How does a small helical protein take hold of a surface built largely from beta strands? This site offered a modest patch of aliphatic and polar side chains, bordered by arginines and lysines, with an aspartate among them. A binder had to cover that patch while accommodating charges of both signs. The target was an Activator of Hsp90 ATPase homologue 1/2-like C-terminal domain-containing protein from Alphaproteobacteria.

Target sequence: MTSTRTGSVTIDVEAGLINITDVVRAPIKAAWTCLTNRRHIREWWGDHVDLELHPGGAFEELWSDPEGRRARAFGTVHEVSAPFTLVLDWREDDWPYTTIVVLRLRDLGTSTAISVTHKNWPTPADDAVRDTMARHYHAWKTALARLKAYAAAPRAAAD

The starting minibinder, 64 residues long: MSSALANATKKALVEAFRELNRAGRVTDEDEEFFYHLVNFYPDDDEDGLEDIAIVVEYLMRRRR

Backbone model:
């Protein structure tokens, strides 16, 4: 099964991409800051996430799965066009391939449209790649739900 | 004051978007984003419908 419908998230195994589009109920500058500032990222994403917000900067996420196994995602920032676009490559320790993540924000006045495109997955996908894409689709859905909740709250971030 | 779109169904929101599109008030990028968002939420997800309405109201207010 390559297609799942959990909150209307799109996964396209044949094209090697995951697309998620959503709304953050905060102005674009606040949404961008929540998405990209290390202090905020640690609150909604995870306290072992680090991001150097410039071309050539490093991205790293360390986490443990429910079985206690360690996982690491890492990559290099390719483009920063604040408050609209962040592009980075993305891979994990055991991967023989590198993917690309594109985060885009669009101004909706008092709210912000956000799109996450996670692309350049191997095609044709074998079972391992298909399973990995499905796990990342769920992870992005979870991360976006946390970002939405975090950015909508009255908060110290607005300080 | 969003009484025209308050509690609107997904069908009504899509119809409102189509009117904006026919009037030449949306870009191809707006259309791609809008339909991706519409497909993201179940028809009866109240929070999702509110997000879709936010997009339609923004497009309605943006210059003609």
């Amino acid at each position: 099964m390559t297609s799942t419908r959990t909150g209307s998230v799109t996964i396209d195994v044949e094209a090697g991409l995951i697309n998620i589009t959503d709304v953050v109920r905060a102005p674009i500058k606040a949404a961008w800051t929540c998405l990209t500032n290390r202090r905020h990222i640690r609150e909604w994403w995870g306290d072992h996430v680090d991001l150097e917000l410039h071309p050539g900067g490093a991205f790293e996420e360390l986490w443990s799965d429910p079985e206690g196994r360690r996982a690491r995602a890492f990559g290099t920032v390719h483009e920063v066009s604040a408050p609209f676009t962040l592009v980075l490559d993305w891979r994990e320790d055991d991967w023989p391939y590198t993917t690309i993540v594109v985060l885009r924000l669009r101004d909706l006045g008092t709210s912000t449209a956000i799109s996450v495109t996670h692309k350049n997955w191997p095609t044709p996908a074998d079972d391992a790649v298909r399973d990995t894409m499905a796990r990342h689709y769920h992870a992005w859905k979870t991360a976006l739900a946390r970002l939405k909740a975090y950015a909508a709250a009255p908060r110290a971030a607005a300080d | 004051m969003s009484s025209a779109l308050a509690n609107a169904t997904k069908k009504a929101l899509v119809e409102a978007f189509r009117e904006l599109n026919r009037a030449g008030r949306v870009t191809d990028e707006d259309e791609e984003f809008f339909y991706h968002l519409v497909n993201f939420y179940p028809d009866d997800d109240e929070d999702g419908l509110e997000d879709i309405a936010i997009v339609v109201e923004y497009l309605m207010r943006r210059r003609r």

Every structure and binding outcome here was computed, and none was measured.

At the start, the binder's second helix laid F33, H36, L37 and F40 along the target strand running from N19 to V23. Its third helix faced the target's R25, K148 and L108. This design served as the current lead until a variant outperformed it.

The binder bearing D47N/I54Y/V55M was predicted to engage the target less tightly than the current lead. In the third helix, D47 had made a backbone hydrogen bond to target R25, I54 had packed against that arginine, and V55 had grazed V23 and L108. Added bulk may have crowded this face, but no reliable bound structure emerged.

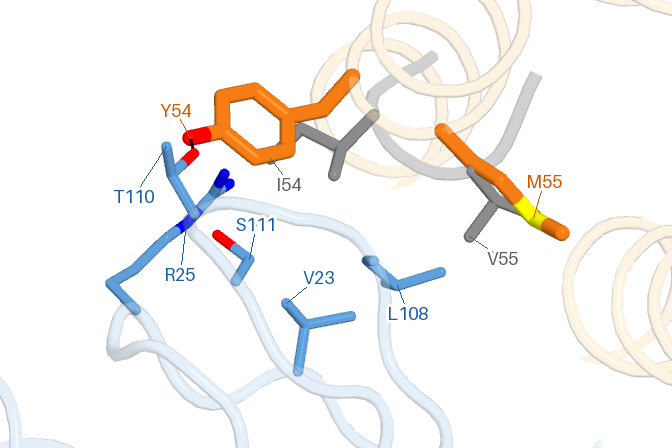
I54Y and V55M near target V23, R25 and L108, with old side chains in gray, new ones in orange and target residues in blue. These views use one predicted model apiece and draw its polar contacts as dashes; the text counts only contacts that most of the models share.

E29D/L37F also underperformed the current lead in the prediction. E29 had only brushed target R106, whereas L37 had rested on T21, D22 and V23. The variant could not be placed with confidence; perhaps a rigid ring fitted that strand less well than leucine.

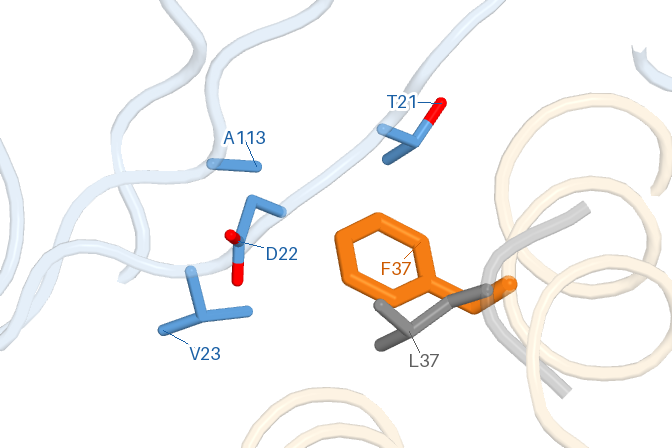
L37F beside target T21, D22 and V23.

By the model's reckoning, D30E/N39D was a stronger binder, and it became the current lead. The longer E30 kept the salt bridge to target R106. N39 had scarcely reached R5 and S8, but D39 paired with R5 and packed on S8. That new charge pair plausibly helped, although the mutations were not tested separately.

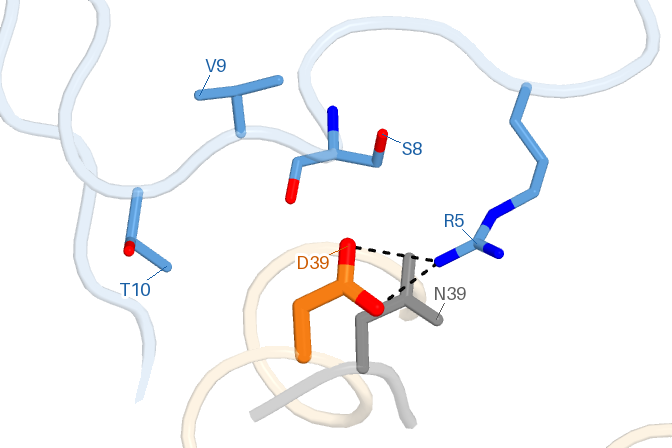
N39D beside target R5 and S8.

It seemed that H36N/D51S raised predicted affinity further, so both mutations were carried forward. N36 touched the target only lightly where histidine had packed on N19. D51 had bridged to target R25 and K148, but had also sat close to the negative D22. Serine gave up the bridges and the repulsion while still packing on V23, which suggested that an acid here cost more than it earned.

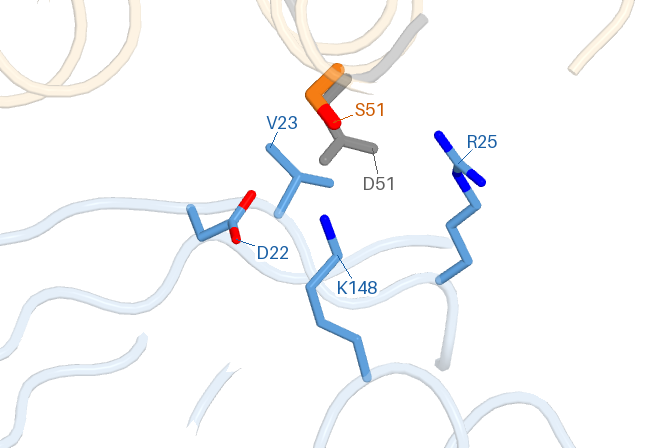
D51S among target D22, V23, R25 and K148.

Introduced into this binder, L37W/F40Y was a large setback for predicted binding. L37 had covered the middle of the target strand, and F40 had lain against I20, D22 and K141. Both side chains grew, possibly beyond the room available, and the model found no convincing complex.

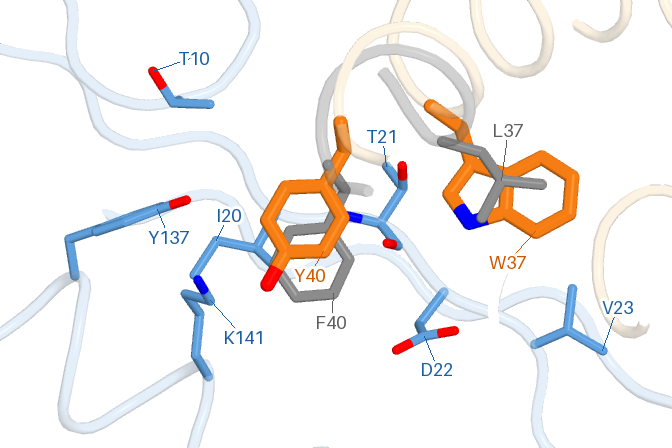
L37W and F40Y near target I20, T21, D22, V23 and K141.

With E31D/F40L/Y58I, predicted binding went down. Position 31 remained peripheral, and L40 kept the same partners as phenylalanine. I58 still packed on target L108 but lacked tyrosine's hydrogen bond to the D107 backbone. L37 also lost contact with T21 and V23. With other contacts gained elsewhere, no single cause stood out.

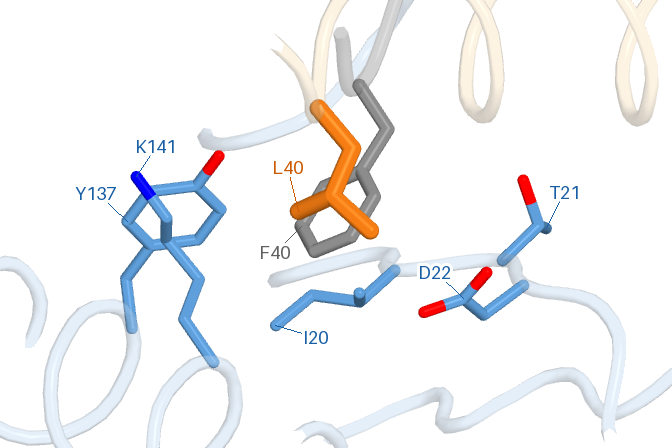
F40L beside target I20, D22 and K141.

The binder bearing E31H/N36Q was expected to hold the target about as tightly as the current lead. H31 lost a marginal contact with the target's R5 and T6, while the longer Q36 packed on N19 and hydrogen-bonded to T21. Those additions brought no clear gain, and neither mutation was kept.

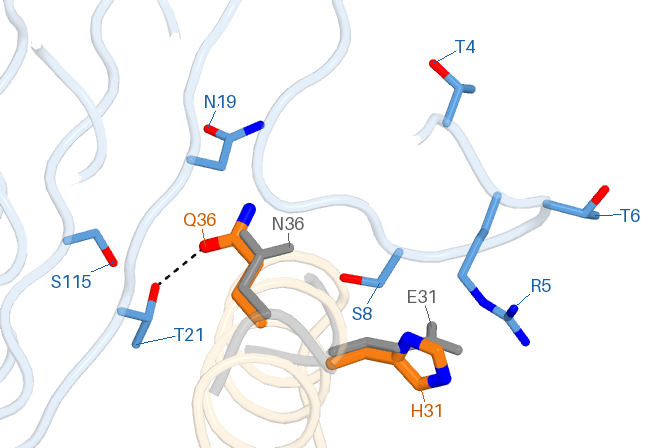
N36Q and E31H near target R5, T6, N19 and T21.

L37Y/E50L fell far short of the current lead in the calculation. It put another aromatic ring where leucine had met the strand, and removed the third-helix glutamate that had formed a salt bridge with target R25. Either could have hurt, and no dependable structure was available to distinguish them.

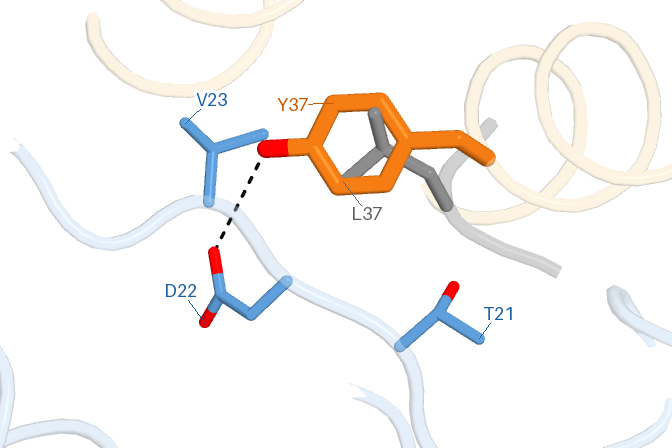
L37Y beside target T21, D22 and V23.

The model judged Y35P/D47K a much weaker binder and gave it no trustworthy placement. Y35 had made a backbone hydrogen bond to target S8, and proline tends to disrupt a helix. D47 had by now been bridging R25 and K148, so lysine presumably turned attraction into repulsion.

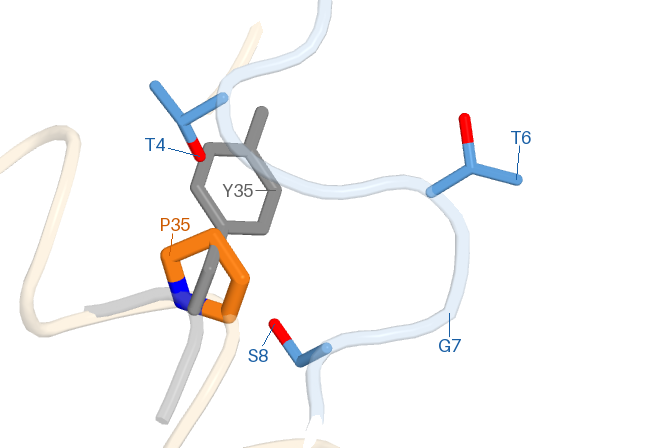
Y35P near target G7 and S8.

F40S/I52M/Y58H appeared to leave predicted affinity far lower. It replaced the phenylalanine against target I20, D22 and K141, the tyrosine against D107 and L108, and an isoleucine with no stable target contact. Without a credible complex, the loss could not be assigned to any one of them.

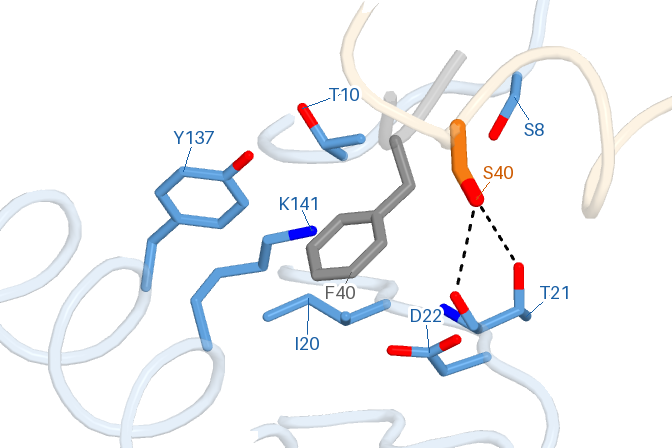
F40S near target I20, D22 and K141.

E29I/D39Y/D47Y proved a setback for modelled binding. E29 lost salt bridges to target R104 and R106, leaving isoleucine merely packed on R106. Y39 gave up a hydrogen bond to S8. Y47 packed on R25 and K148 and hydrogen-bonded to the V23 backbone, but no longer supplied a countercharge. Removing three acids probably suited this basic rim poorly.

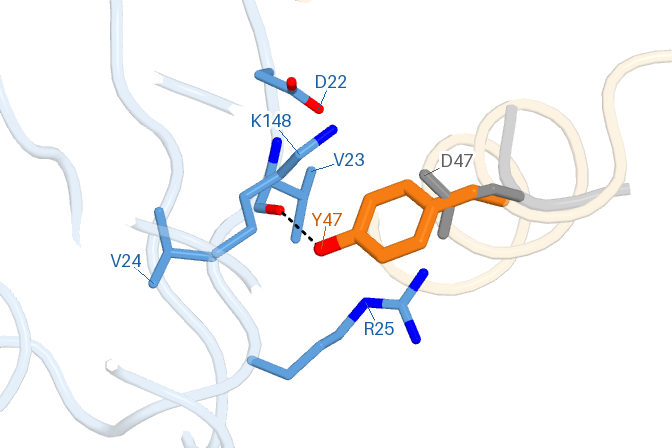
D47Y among target V23, R25 and K148.

For E30Q/L37F/Y58M, computed binding dropped sharply. The mutations removed the charge paired with target R106 and the hydroxyl bonded to D107, and again put a ring at 37. The bound arrangement was uncertain, but every variant with an aromatic residue at 37 had now lost, always alongside other mutations.

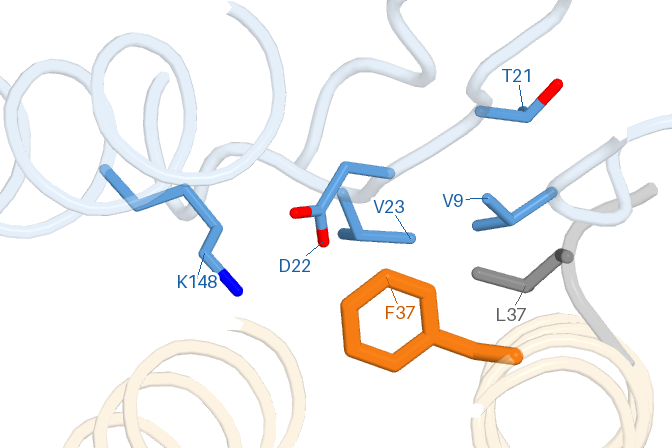
L37F near target T21, D22 and V23.

The binder bearing L5F/F40G/Y58H was predicted to engage the target far more tightly, and it became the current lead. Position 5 made no lasting contact before or after. H58 kept the packing on target L108 but let go of D107. G40 traded phenylalanine's packing for a backbone hydrogen bond to K141. Meanwhile, binder N36 gained packing on I20 and hydrogen bonds to the N19 and T21 backbone, although L37 lost some packing.

Removing the side chain at 40 may have let the helix settle closer to the strand. Serine there had fared very differently, also alongside Y58H, so either only glycine was small enough or the accompanying mutations, I52M and L5F, mattered.

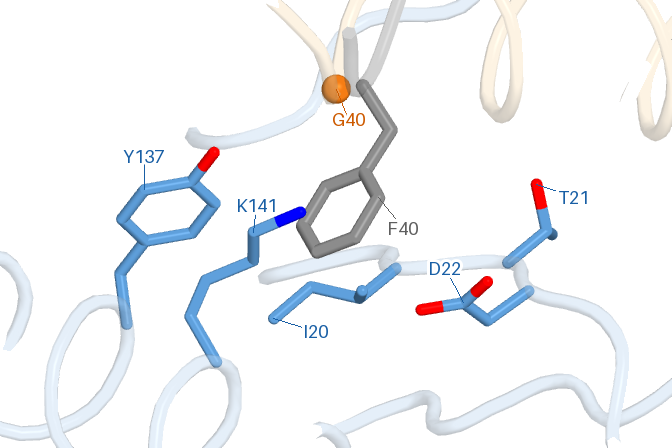
F40G beside target I20, D22 and K141.

E31R/H58Y roughly matched the current lead in predicted binding and was not kept. Neither residue at 31 held on to the target, and tyrosine packed on L108 just as histidine had. Histidine therefore seemed an unlikely source of the preceding gain.

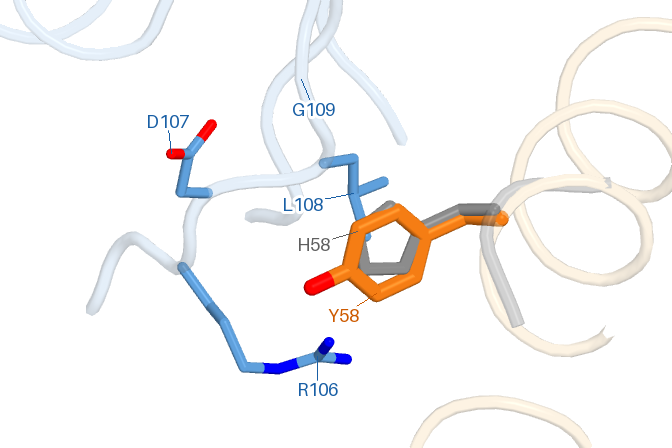
H58Y beside target D107 and L108.

By the model's reckoning, R18W/E31R/Y41F was a weaker binder. Position 18, in the first helix, lost a faint contact with target R5, and 31 stayed clear of the target. In the loop, F41 still packed on D22 but lacked the hydroxyl that had bonded to D22 and K148. N36 lost its bonds to the target backbone too, suggesting that the tyrosine helped hold the neighboring helix in place.

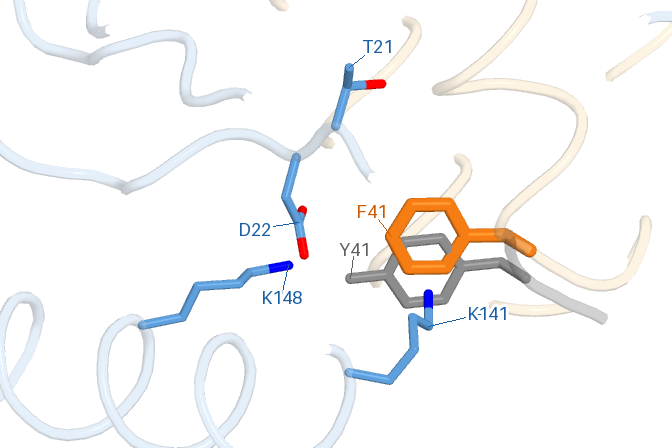
Y41F beside target D22 and K148.

It seemed that Y41K/S51E left predicted affinity much lower. K41 formed a salt bridge with target D22 but approached the positive K148. E51 bridged R25 and K148 but approached the negative D22, and the bond between binder G40 and target K141 disappeared. Each new charge met a like charge, which probably explained why neutral tyrosine and serine had served better.

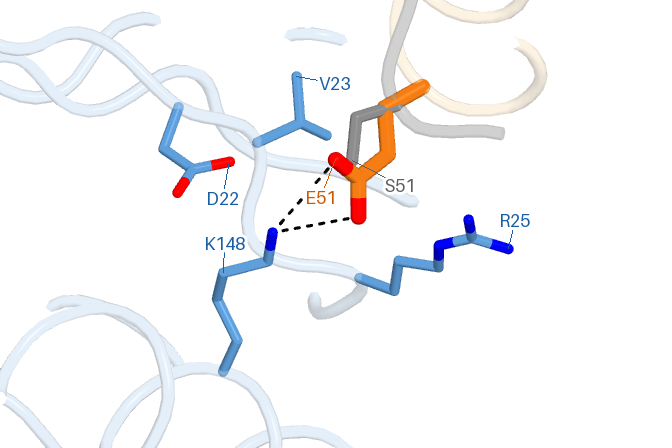
S51E among target D22, V23, R25 and K148.

The best design overall thus carried L5F/D30E/H36N/N39D/F40G/D51S/Y58H. It was predicted to bind far better than the start, with a confidently modelled interface.

Final sequence: MSSAFANATKKALVEAFRELNRAGRVTDEEEEFFYNLVDGYPDDDEDGLESIAIVVEHLMRRRR

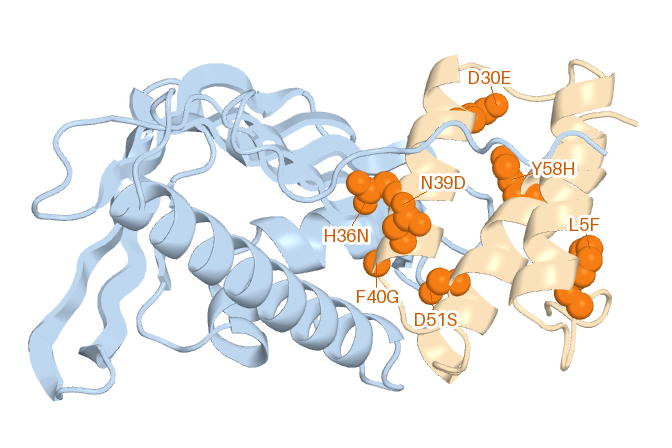
The final complex, with the target in pale blue, the binder in pale orange and side chains that differ from the start as orange spheres.

So what did this target want? With the caution that mutations always came in groups, the predictions favored a second helix lying close along the target strand. F33 packed on T21 and A113, N36 offered an amide to the N19 and T21 backbone, L37 provided an aliphatic side chain against D22, and G40 left room near K141. Around the basic rim they favored acids, with binder D39 facing R5, D47 facing R25 and K148, and E50 facing R25. I54 supplied hydrophobic cover for V23 and R25, and either histidine or tyrosine at 58 served against L108.

Beside the target's D22 and K148, the predictions favored neutral hydroxyl groups, from binder Y41 and S51. They argued against charges at those two positions, aromatic rings at 37, proline within the second helix, and removing or reversing the acids that faced the rim.